Biochemist: The target is a DUF503 domain-containing protein from Chloroflexota: MYVSGVTIRFSIKWSKSLKDKRSFTNSFKKKLQSKFNISISEIDDIDSIKFAHFGIVTTASSYKIISNRINKIYEYLNKSYLEAEMIKLEKFDLS

The starting binder is a nanobody, numbered sequentially along its chain: DVQLVESGGGLVQPGGSLRLSCAASESTIEDKNMAWYRQGPGEQRELVAVIAFFDFIRYADSVKGRFTISRDNAKNMVYLLMSNLRPEDTAVYYCNRSKGGPWGQGTQVTVSS

Predicted complex (target, then binder):
Amino acid sequence: MYVSGVTIRFSIKWSKSLKDKRSFTNSFKKKLQSKFNISISEIDDIDSIKFAHFGIVTTASSYKIISNRINKIYEYLNKSYLEAEMIKLEKFDLS
Amino acid sequence: DVQLVESGGGLVQPGGSLRLSCAASESTIEDKNMAWYRQGPGEQRELVAVIAFFDFIRYADSVKGRFTISRDNAKNMVYLLMSNLRPEDTAVYYCNRSKGGPWGQGTQVTVSS
Repeated sequence: MYVSGVTIRFSIKWSKSLKDKRSFTNSFKKKLQSKFNISISEIDDIDSIKFAHFGIVTTASSYKIISNRINKIYEYLNKSYLEAEMIKLEKFDLS
Repeated sequence: DVQLVESGGGLVQPGGSLRLSCAASESTIEDKNMAWYRQGPGEQRELVAVIAFFDFIRYADSVKGRFTISRDNAKNMVYLLMSNLRPEDTAVYYCNRSKGGPWGQGTQVTVSS
């Protein structure tokens, strides 16, 4: 069993409340879960109105499958953003 | 080479409404950040509204509550519904994939009594 993931951290400077942040974070999680076979959660910055830090994890039976999936997730997330600054984007492997 | 075509502009009176359209022809807008910008006479181009690839939406303060951005991925279209228009909304409106060019010709919106 192979286990790998991606972490991503945003600065959302315009956010003035946890409601503002949850509008952003809920949309982001919903979209990624619809696109990929993953689990996603906020792993840090829980109480912050200005930052969001996500952990994304997936599993596969072969290295080739998980490696391709992680690369696709990474490239999907590696974009210019207007309403947030991406301050961290990293792959990780737990296997 | 410009792959985005703006339309739907025109002359309206204050308080009126317009719906701008942005047609993408050479590439899909699915999974893209899309935005509307505007440029008034002698002014710099400014961001009006954005719809992120994950469908999060944000507006410039000057248009919040009056303008609505939306996207139809099946038709490869982005829209800007403008309501309660004011003379200061007079500008050429452009759509683009986030910040940066190339820019299309835009569509002129003129709000005049």

Where does it sit?

Structural biologist: Against helices and neighboring loops. Its CDR2 residues Phe53, Phe54 and Phe56 cover a largely aromatic target patch including Trp14, Phe24, Phe28, Tyr76 and Tyr81, while Asp31 in CDR1 pairs with target Lys31 and Lys35. All structures and effects of replacements here are computed, not measured. Each variant is compared with the parent sequence, the best design so far.

Biochemist: Is Phe53 to Leu with Phe54 to Trp a predicted improvement?

Structural biologist: No, a large step backward. Phe53 lies against target Tyr76, Lys79 and Tyr81, and Phe54 against Phe24, Ser27, Phe28, Lys31 and Tyr81. The variant cannot be placed reliably; losing one ring or enlarging the other could be responsible.

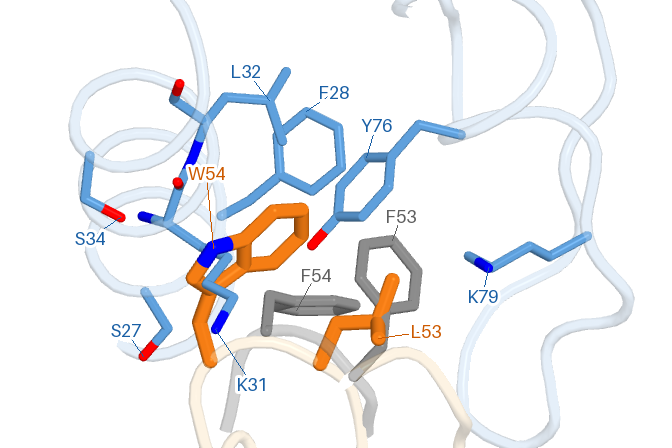
Phe53 to Leu and Phe54 to Trp, overlaid on the parent pose near target Phe28 and Tyr76, with old side chains gray, new ones orange and target residues blue. Only one of the repeated predictions is pictured each time, with dashes for its possible hydrogen bonds; the text goes by what most predictions agree on, which may be fewer bonds.

Biochemist: Do Ala35 to Gly and Asp55 to Gly improve modelled binding?

Structural biologist: No, they cause a large regression, leaving no trustworthy pose. Ala35 in CDR1 only grazes target Leu82, and Asp55 in CDR2 has no stable contact. Contacts don't explain this, though glycines may loosen the backbone.

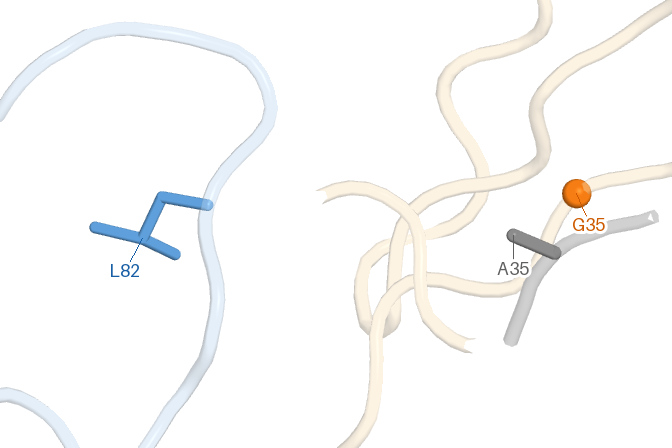
Ala35 to Gly beside target Leu82.

Biochemist: How does Phe54 to Tyr with Phe56 to Tyr compare?

Structural biologist: It probably underperforms the parent sequence badly, and its position becomes uncertain. Phe56 rests on target Trp14, Ser23, Phe24 and Glu83, next to Phe54. Burying a hydroxyl at either position may be costly.

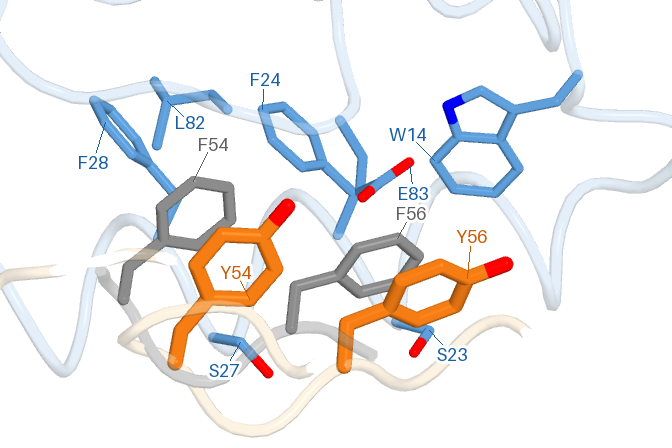
Phe54 to Tyr and Phe56 to Tyr near target Trp14, Phe24 and Phe28.

Biochemist: Does Phe54 to Arg with Phe56 to Trp do anything to binding?

Structural biologist: Yes, it weakens predicted binding greatly, with no dependable pose. Arginine would bring positive charge to target Phe28 and Lys31, and tryptophan might crowd Trp14. Either could be the cause.

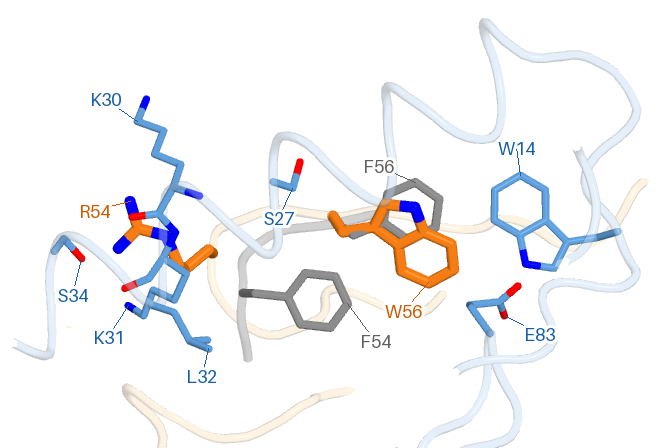
Phe54 to Arg and Phe56 to Trp on the parent pose, near target Trp14 and Lys31.

Biochemist: Is Phe53 to Tyr with Phe56 to Trp expected to beat the parent sequence?

Structural biologist: No, it falls far behind and finds no convincing placement. Both positions remain aromatic, so size or added polarity may matter, but I can't separate the two replacements.

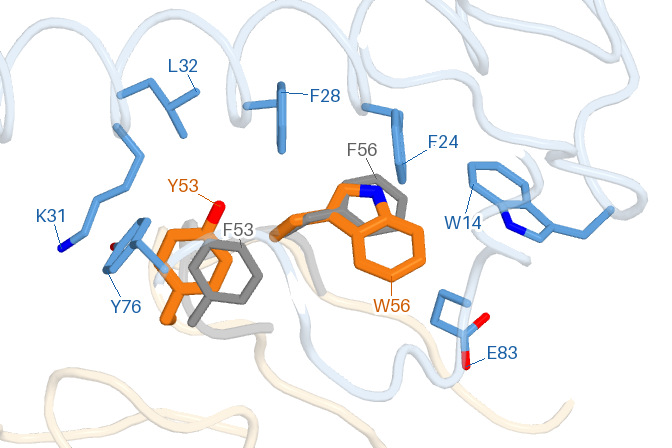
Phe53 to Tyr and Phe56 to Trp on the parent pose, near target Trp14 and Tyr76.

Biochemist: Does Phe53 to Ile alone represent a predicted improvement?

Structural biologist: No, a large regression, with no reliable pose. Isoleucine is hydrophobic but branched, which suggests that the surface around target Tyr76 and Tyr81 prefers a flat ring.

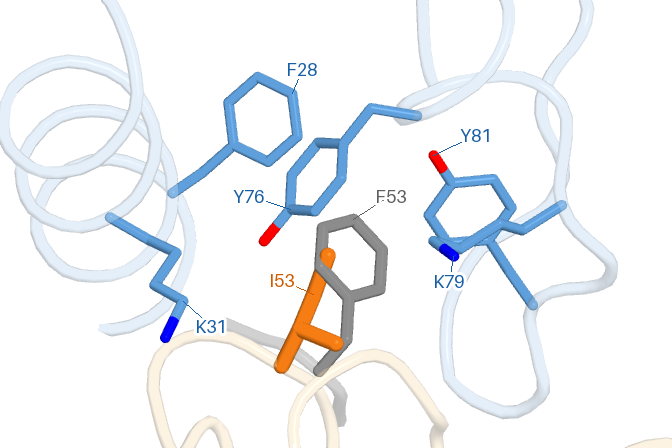
Phe53 to Ile on the parent pose, near target Tyr76 and Tyr81.

Biochemist: How does Ala52 to Tyr with Phe53 to Trp fare?

Structural biologist: It probably outperforms the parent sequence, and takes its place. Ala52 in CDR2 makes no lasting contact, whereas Tyr52 lies against target Phe24 and hydrogen-bonds to Glu85. Trp53 reaches Phe28, Lys31, Tyr76, Leu77, Ser80 and Leu82. The pose shifts: framework Asp61 pairs with target Lys16, while binder Asp31 loses both salt bridges and its hydrogen bond to Tyr76. This variant alone can't apportion the credit.

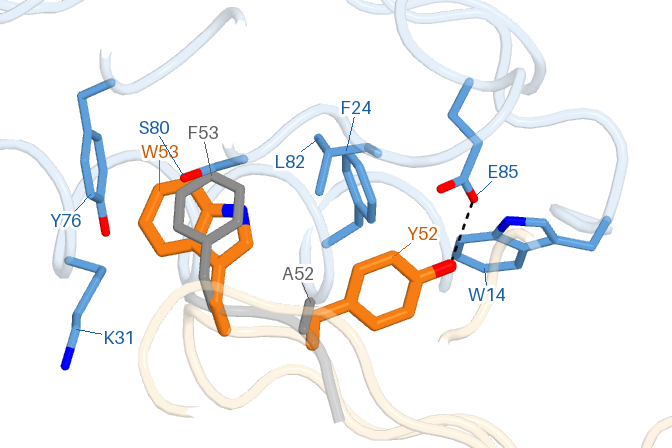
Ala52 to Tyr and Phe53 to Trp near target Phe24, Tyr76 and Glu85.

Biochemist: Does Tyr52 to Thr affect binding?

Structural biologist: Yes, it weakens it in the prediction. Threonine loses target Phe24 and Glu85, and the pose shifts, restoring binder Asp31's salt bridges but breaking Asp61's. Tyrosine's reach appears to matter, since threonine also has a hydroxyl.

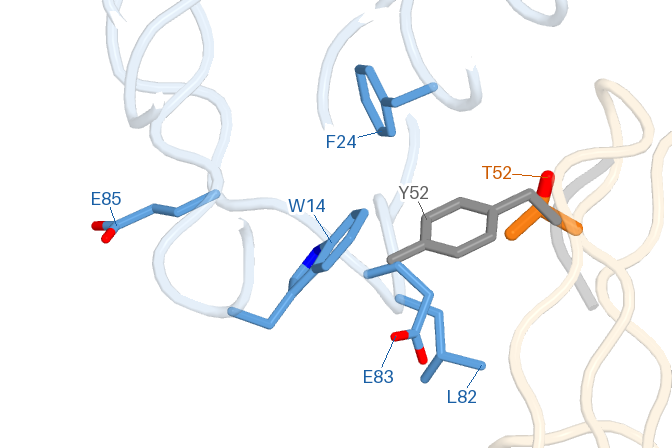
Tyr52 to Thr near target Phe24 and Glu85.

Biochemist: Is Asn33 to Tyr, in CDR1, a predicted advance?

Structural biologist: No, a step backward. Asn33 only brushes target Tyr81, Leu82 and Glu83. Tyrosine settles against Tyr81, and binder Asp31 and Asp55 gain salt bridges, so the contacts don't account for the decline.

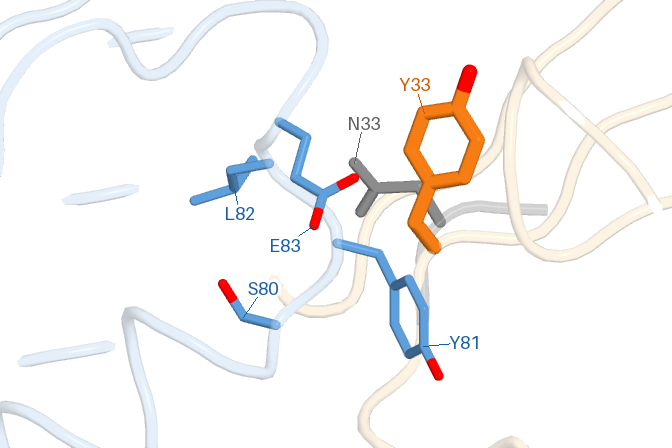
Asn33 to Tyr beside target Tyr81 and Leu82.

Biochemist: Does reverting Trp53 to Phe improve modelled binding?

Structural biologist: No, it is neither better nor worse, so Trp53 stays. Phenylalanine keeps target Phe28, Tyr76 and Ser80 but gives up Lys31, Leu77 and Leu82, while binder Asp31 gains a salt bridge with Lys79. Either ring seems sufficient, pointing to Tyr52 as the main source of the earlier gain.

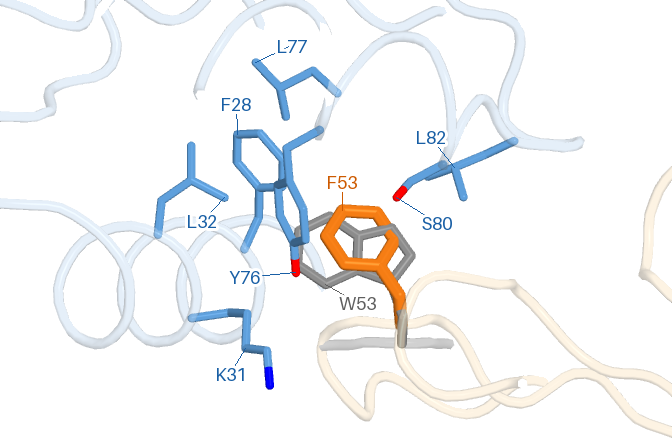
Trp53 to Phe near target Phe28, Tyr76 and Ser80.

Biochemist: What is the effect of Lys32 to Tyr?

Structural biologist: It probably outperforms the parent sequence, and is carried forward. This CDR1 lysine has no consistent partner, but tyrosine lies against target Lys79, perhaps also easing charge repulsion. Binder Asp31 regains its hydrogen bond to target Tyr76, and Asn33 bonds to the Ser80 backbone, although Trp53 leaves Leu82.

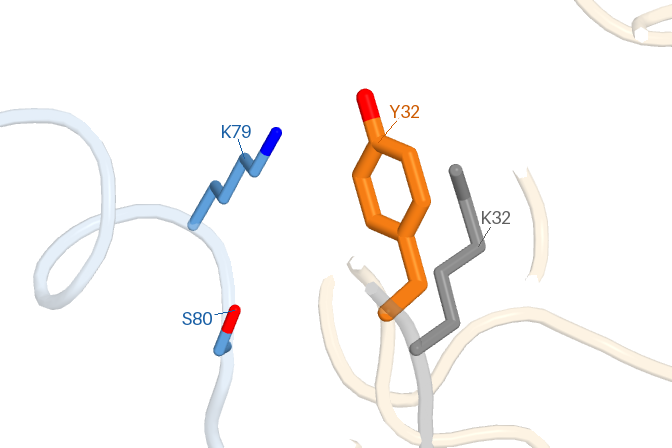
Lys32 to Tyr beside target Lys79 and Ser80.

Biochemist: Does Phe54 to Leu with Phe56 to Tyr change binding?

Structural biologist: Yes, it is predicted to weaken it sharply, and the placement becomes unreliable. The two phenylalanines flank target Phe24, reaching Phe28 and Trp14 respectively. Plain rings seem to suit this patch, though neither position is changed alone.

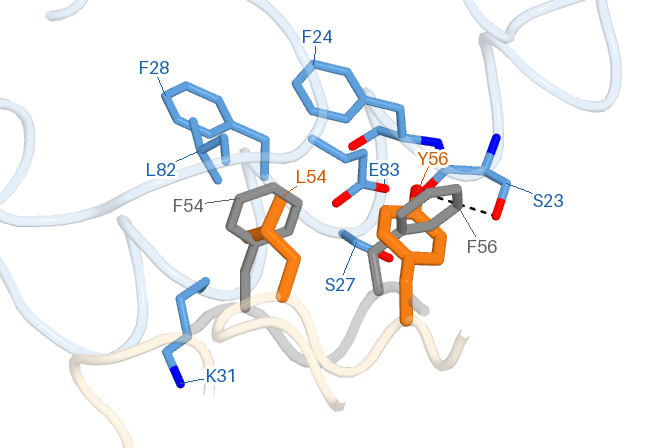
Phe54 to Leu and Phe56 to Tyr near target Phe24 and Phe28.

Biochemist: Is Trp53 to Gln a predicted improvement?

Structural biologist: No, a large step backward, without a credible pose. Trp53 now covers target Phe28, Lys31, Leu32, Lys35, Tyr76 and Ser80. A flexible polar amide presumably cannot replace that broad nonpolar face.

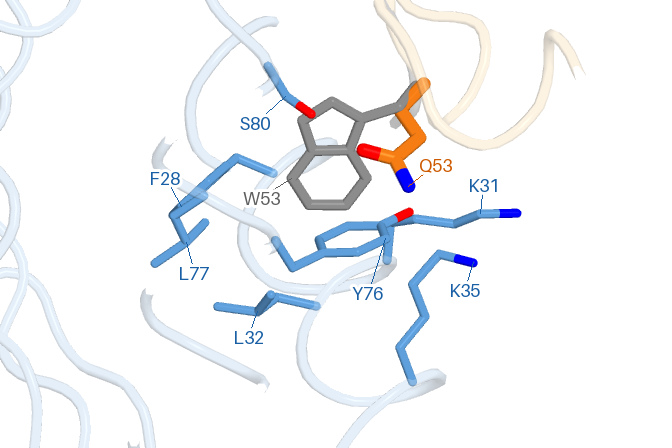
Trp53 to Gln on the parent pose, near target Phe28, Leu32 and Tyr76.

Biochemist: Does Asn33 to Leu improve computed binding?

Structural biologist: No, it is a large regression, and no clear pose emerges. Leucine's side chain cannot make asparagine's hydrogen bond to the target Ser80 backbone. Taken with the tyrosine variant, this suggests a place for a small polar residue.

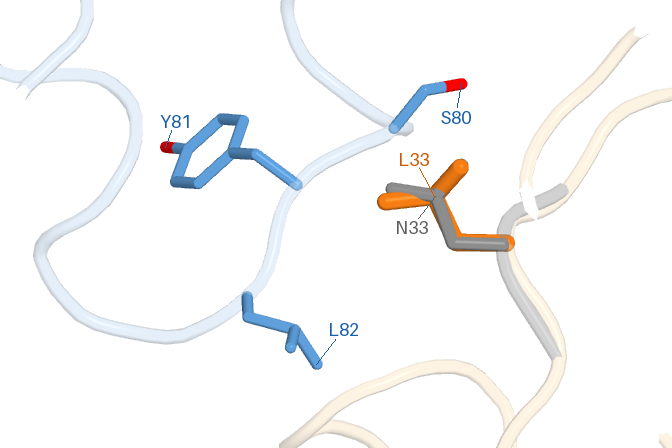
Asn33 to Leu on the parent pose, beside target Ser80 and Tyr81.

Biochemist: How does Ile29 to Val compare?

Structural biologist: It probably outperforms the parent sequence, and is kept. Neither side chain at this CDR1 position steadily touches the target. Binder Tyr52 gains contact with target Tyr81 while Lys99 loses it. The loop may settle differently, but the contacts give no clear reason.

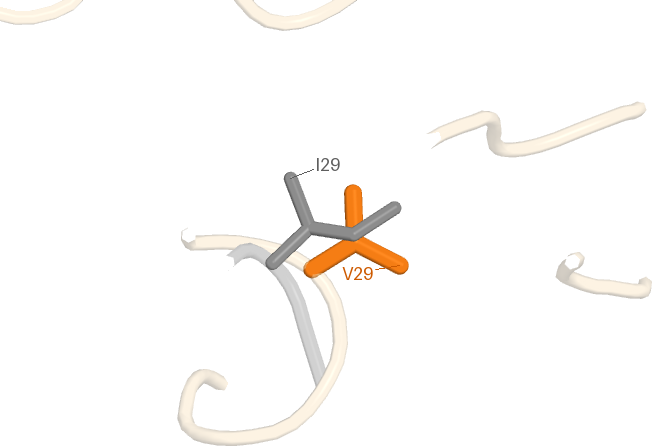
Ile29 to Val, with no target residue close enough to draw.

Biochemist: Does Asp31 to Asn do anything?

Structural biologist: Yes, it weakens predicted binding. Asparagine keeps the hydrogen bond to target Tyr76 but loses the Lys35 salt bridge and the backbone hydrogen bond to Lys79; binder Tyr52 also leaves Tyr81. With shape nearly unchanged, the negative charge probably matters.

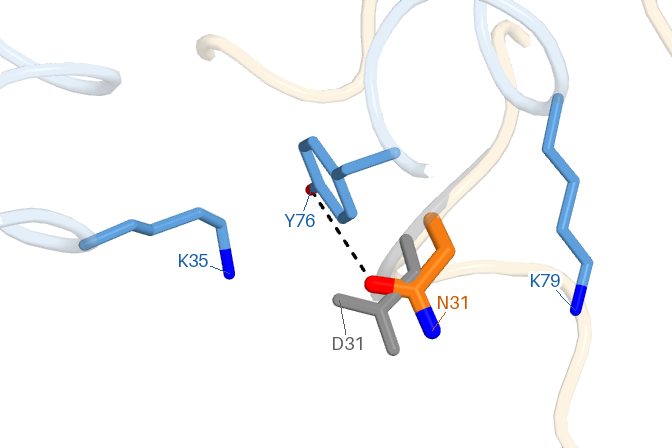
Asp31 to Asn near target Lys35, Tyr76 and Lys79.

Biochemist: Is Ser98 to Ala, in CDR3, expected to be an improvement?

Structural biologist: No, it's on par, and serine stays. Alanine still touches target Leu82 but loses Tyr81 and the hydrogen bond to the Ser80 backbone, so those contacts appear dispensable.

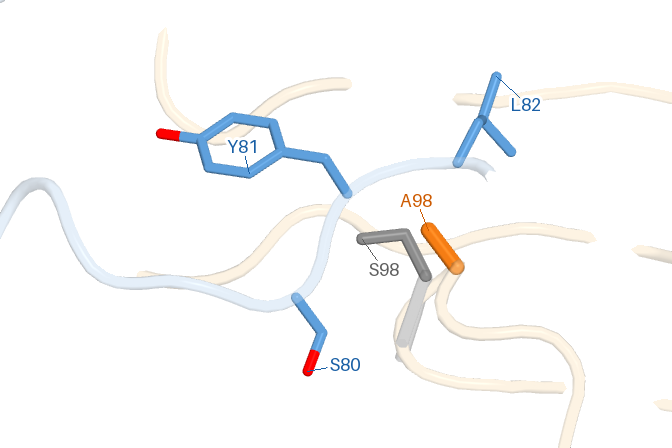
Ser98 to Ala beside target Ser80, Tyr81 and Leu82.

Biochemist: Does Asp55 to Glu represent a predicted gain?

Structural biologist: No, it is neither better nor worse, so aspartate remains. Both acids pair with target Lys31, and the longer glutamate's extra packing against it brings no evident benefit.

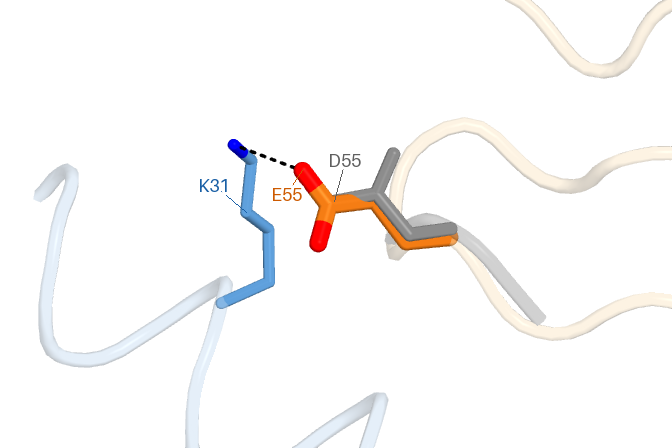
Asp55 to Glu beside target Lys31.

Biochemist: How does Tyr52 to Thr with Lys99 to Leu fare?

Structural biologist: It probably underperforms the parent sequence by a wide margin. Threonine forfeits target Phe24, Tyr81 and Glu85, and binder Asp61 parts from Lys16. In CDR3, Leu99 meets target Leu82, where lysine only skims Asn78, Ser80 and Tyr81. Thr52 alone is already unfavorable; leucine's share is unclear.

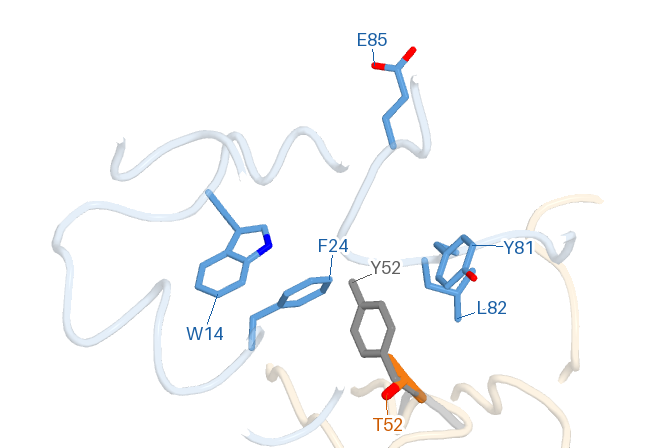
Tyr52 to Thr near target Phe24, Tyr81 and Glu85.

Biochemist: Which design is best overall?

Structural biologist: The one carrying Ile29 to Val, Lys32 to Tyr, Ala52 to Tyr and Phe53 to Trp. It is predicted to bind far better than the start, with a confidently modelled interface: DVQLVESGGGLVQPGGSLRLSCAASESTVEDYNMAWYRQGPGEQRELVAVIYWFDFIRYADSVKGRFTISRDNAKNMVYLLMSNLRPEDTAVYYCNRSKGGPWGQGTQVTVSS

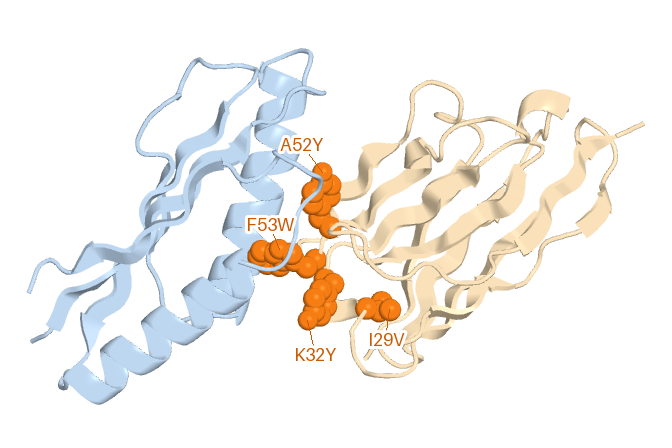
The final complex, with the target pale blue, the binder pale orange and changed side chains as orange spheres.

Biochemist: What does this target want from a binder?

Structural biologist: The predictions favor an aromatic CDR2: Tyr52 spanning target Phe24 and Glu85, tryptophan or phenylalanine at 53 against Phe28 and Tyr76, and Phe54 and Phe56 around Phe24. At the rim, they favor acids at binder positions 31 and 55 facing target Lys35 and Lys31, Tyr32 against Lys79, and Asn33 at the Ser80 backbone, with Val29 helping indirectly. They argue against shortening 52, removing the ring at 53, neutralizing 31, placing leucine or tyrosine at 33, or introducing glycines at 35 and 55 together. Phe54 and Phe56 look best left alone, though that evidence comes only from paired replacements.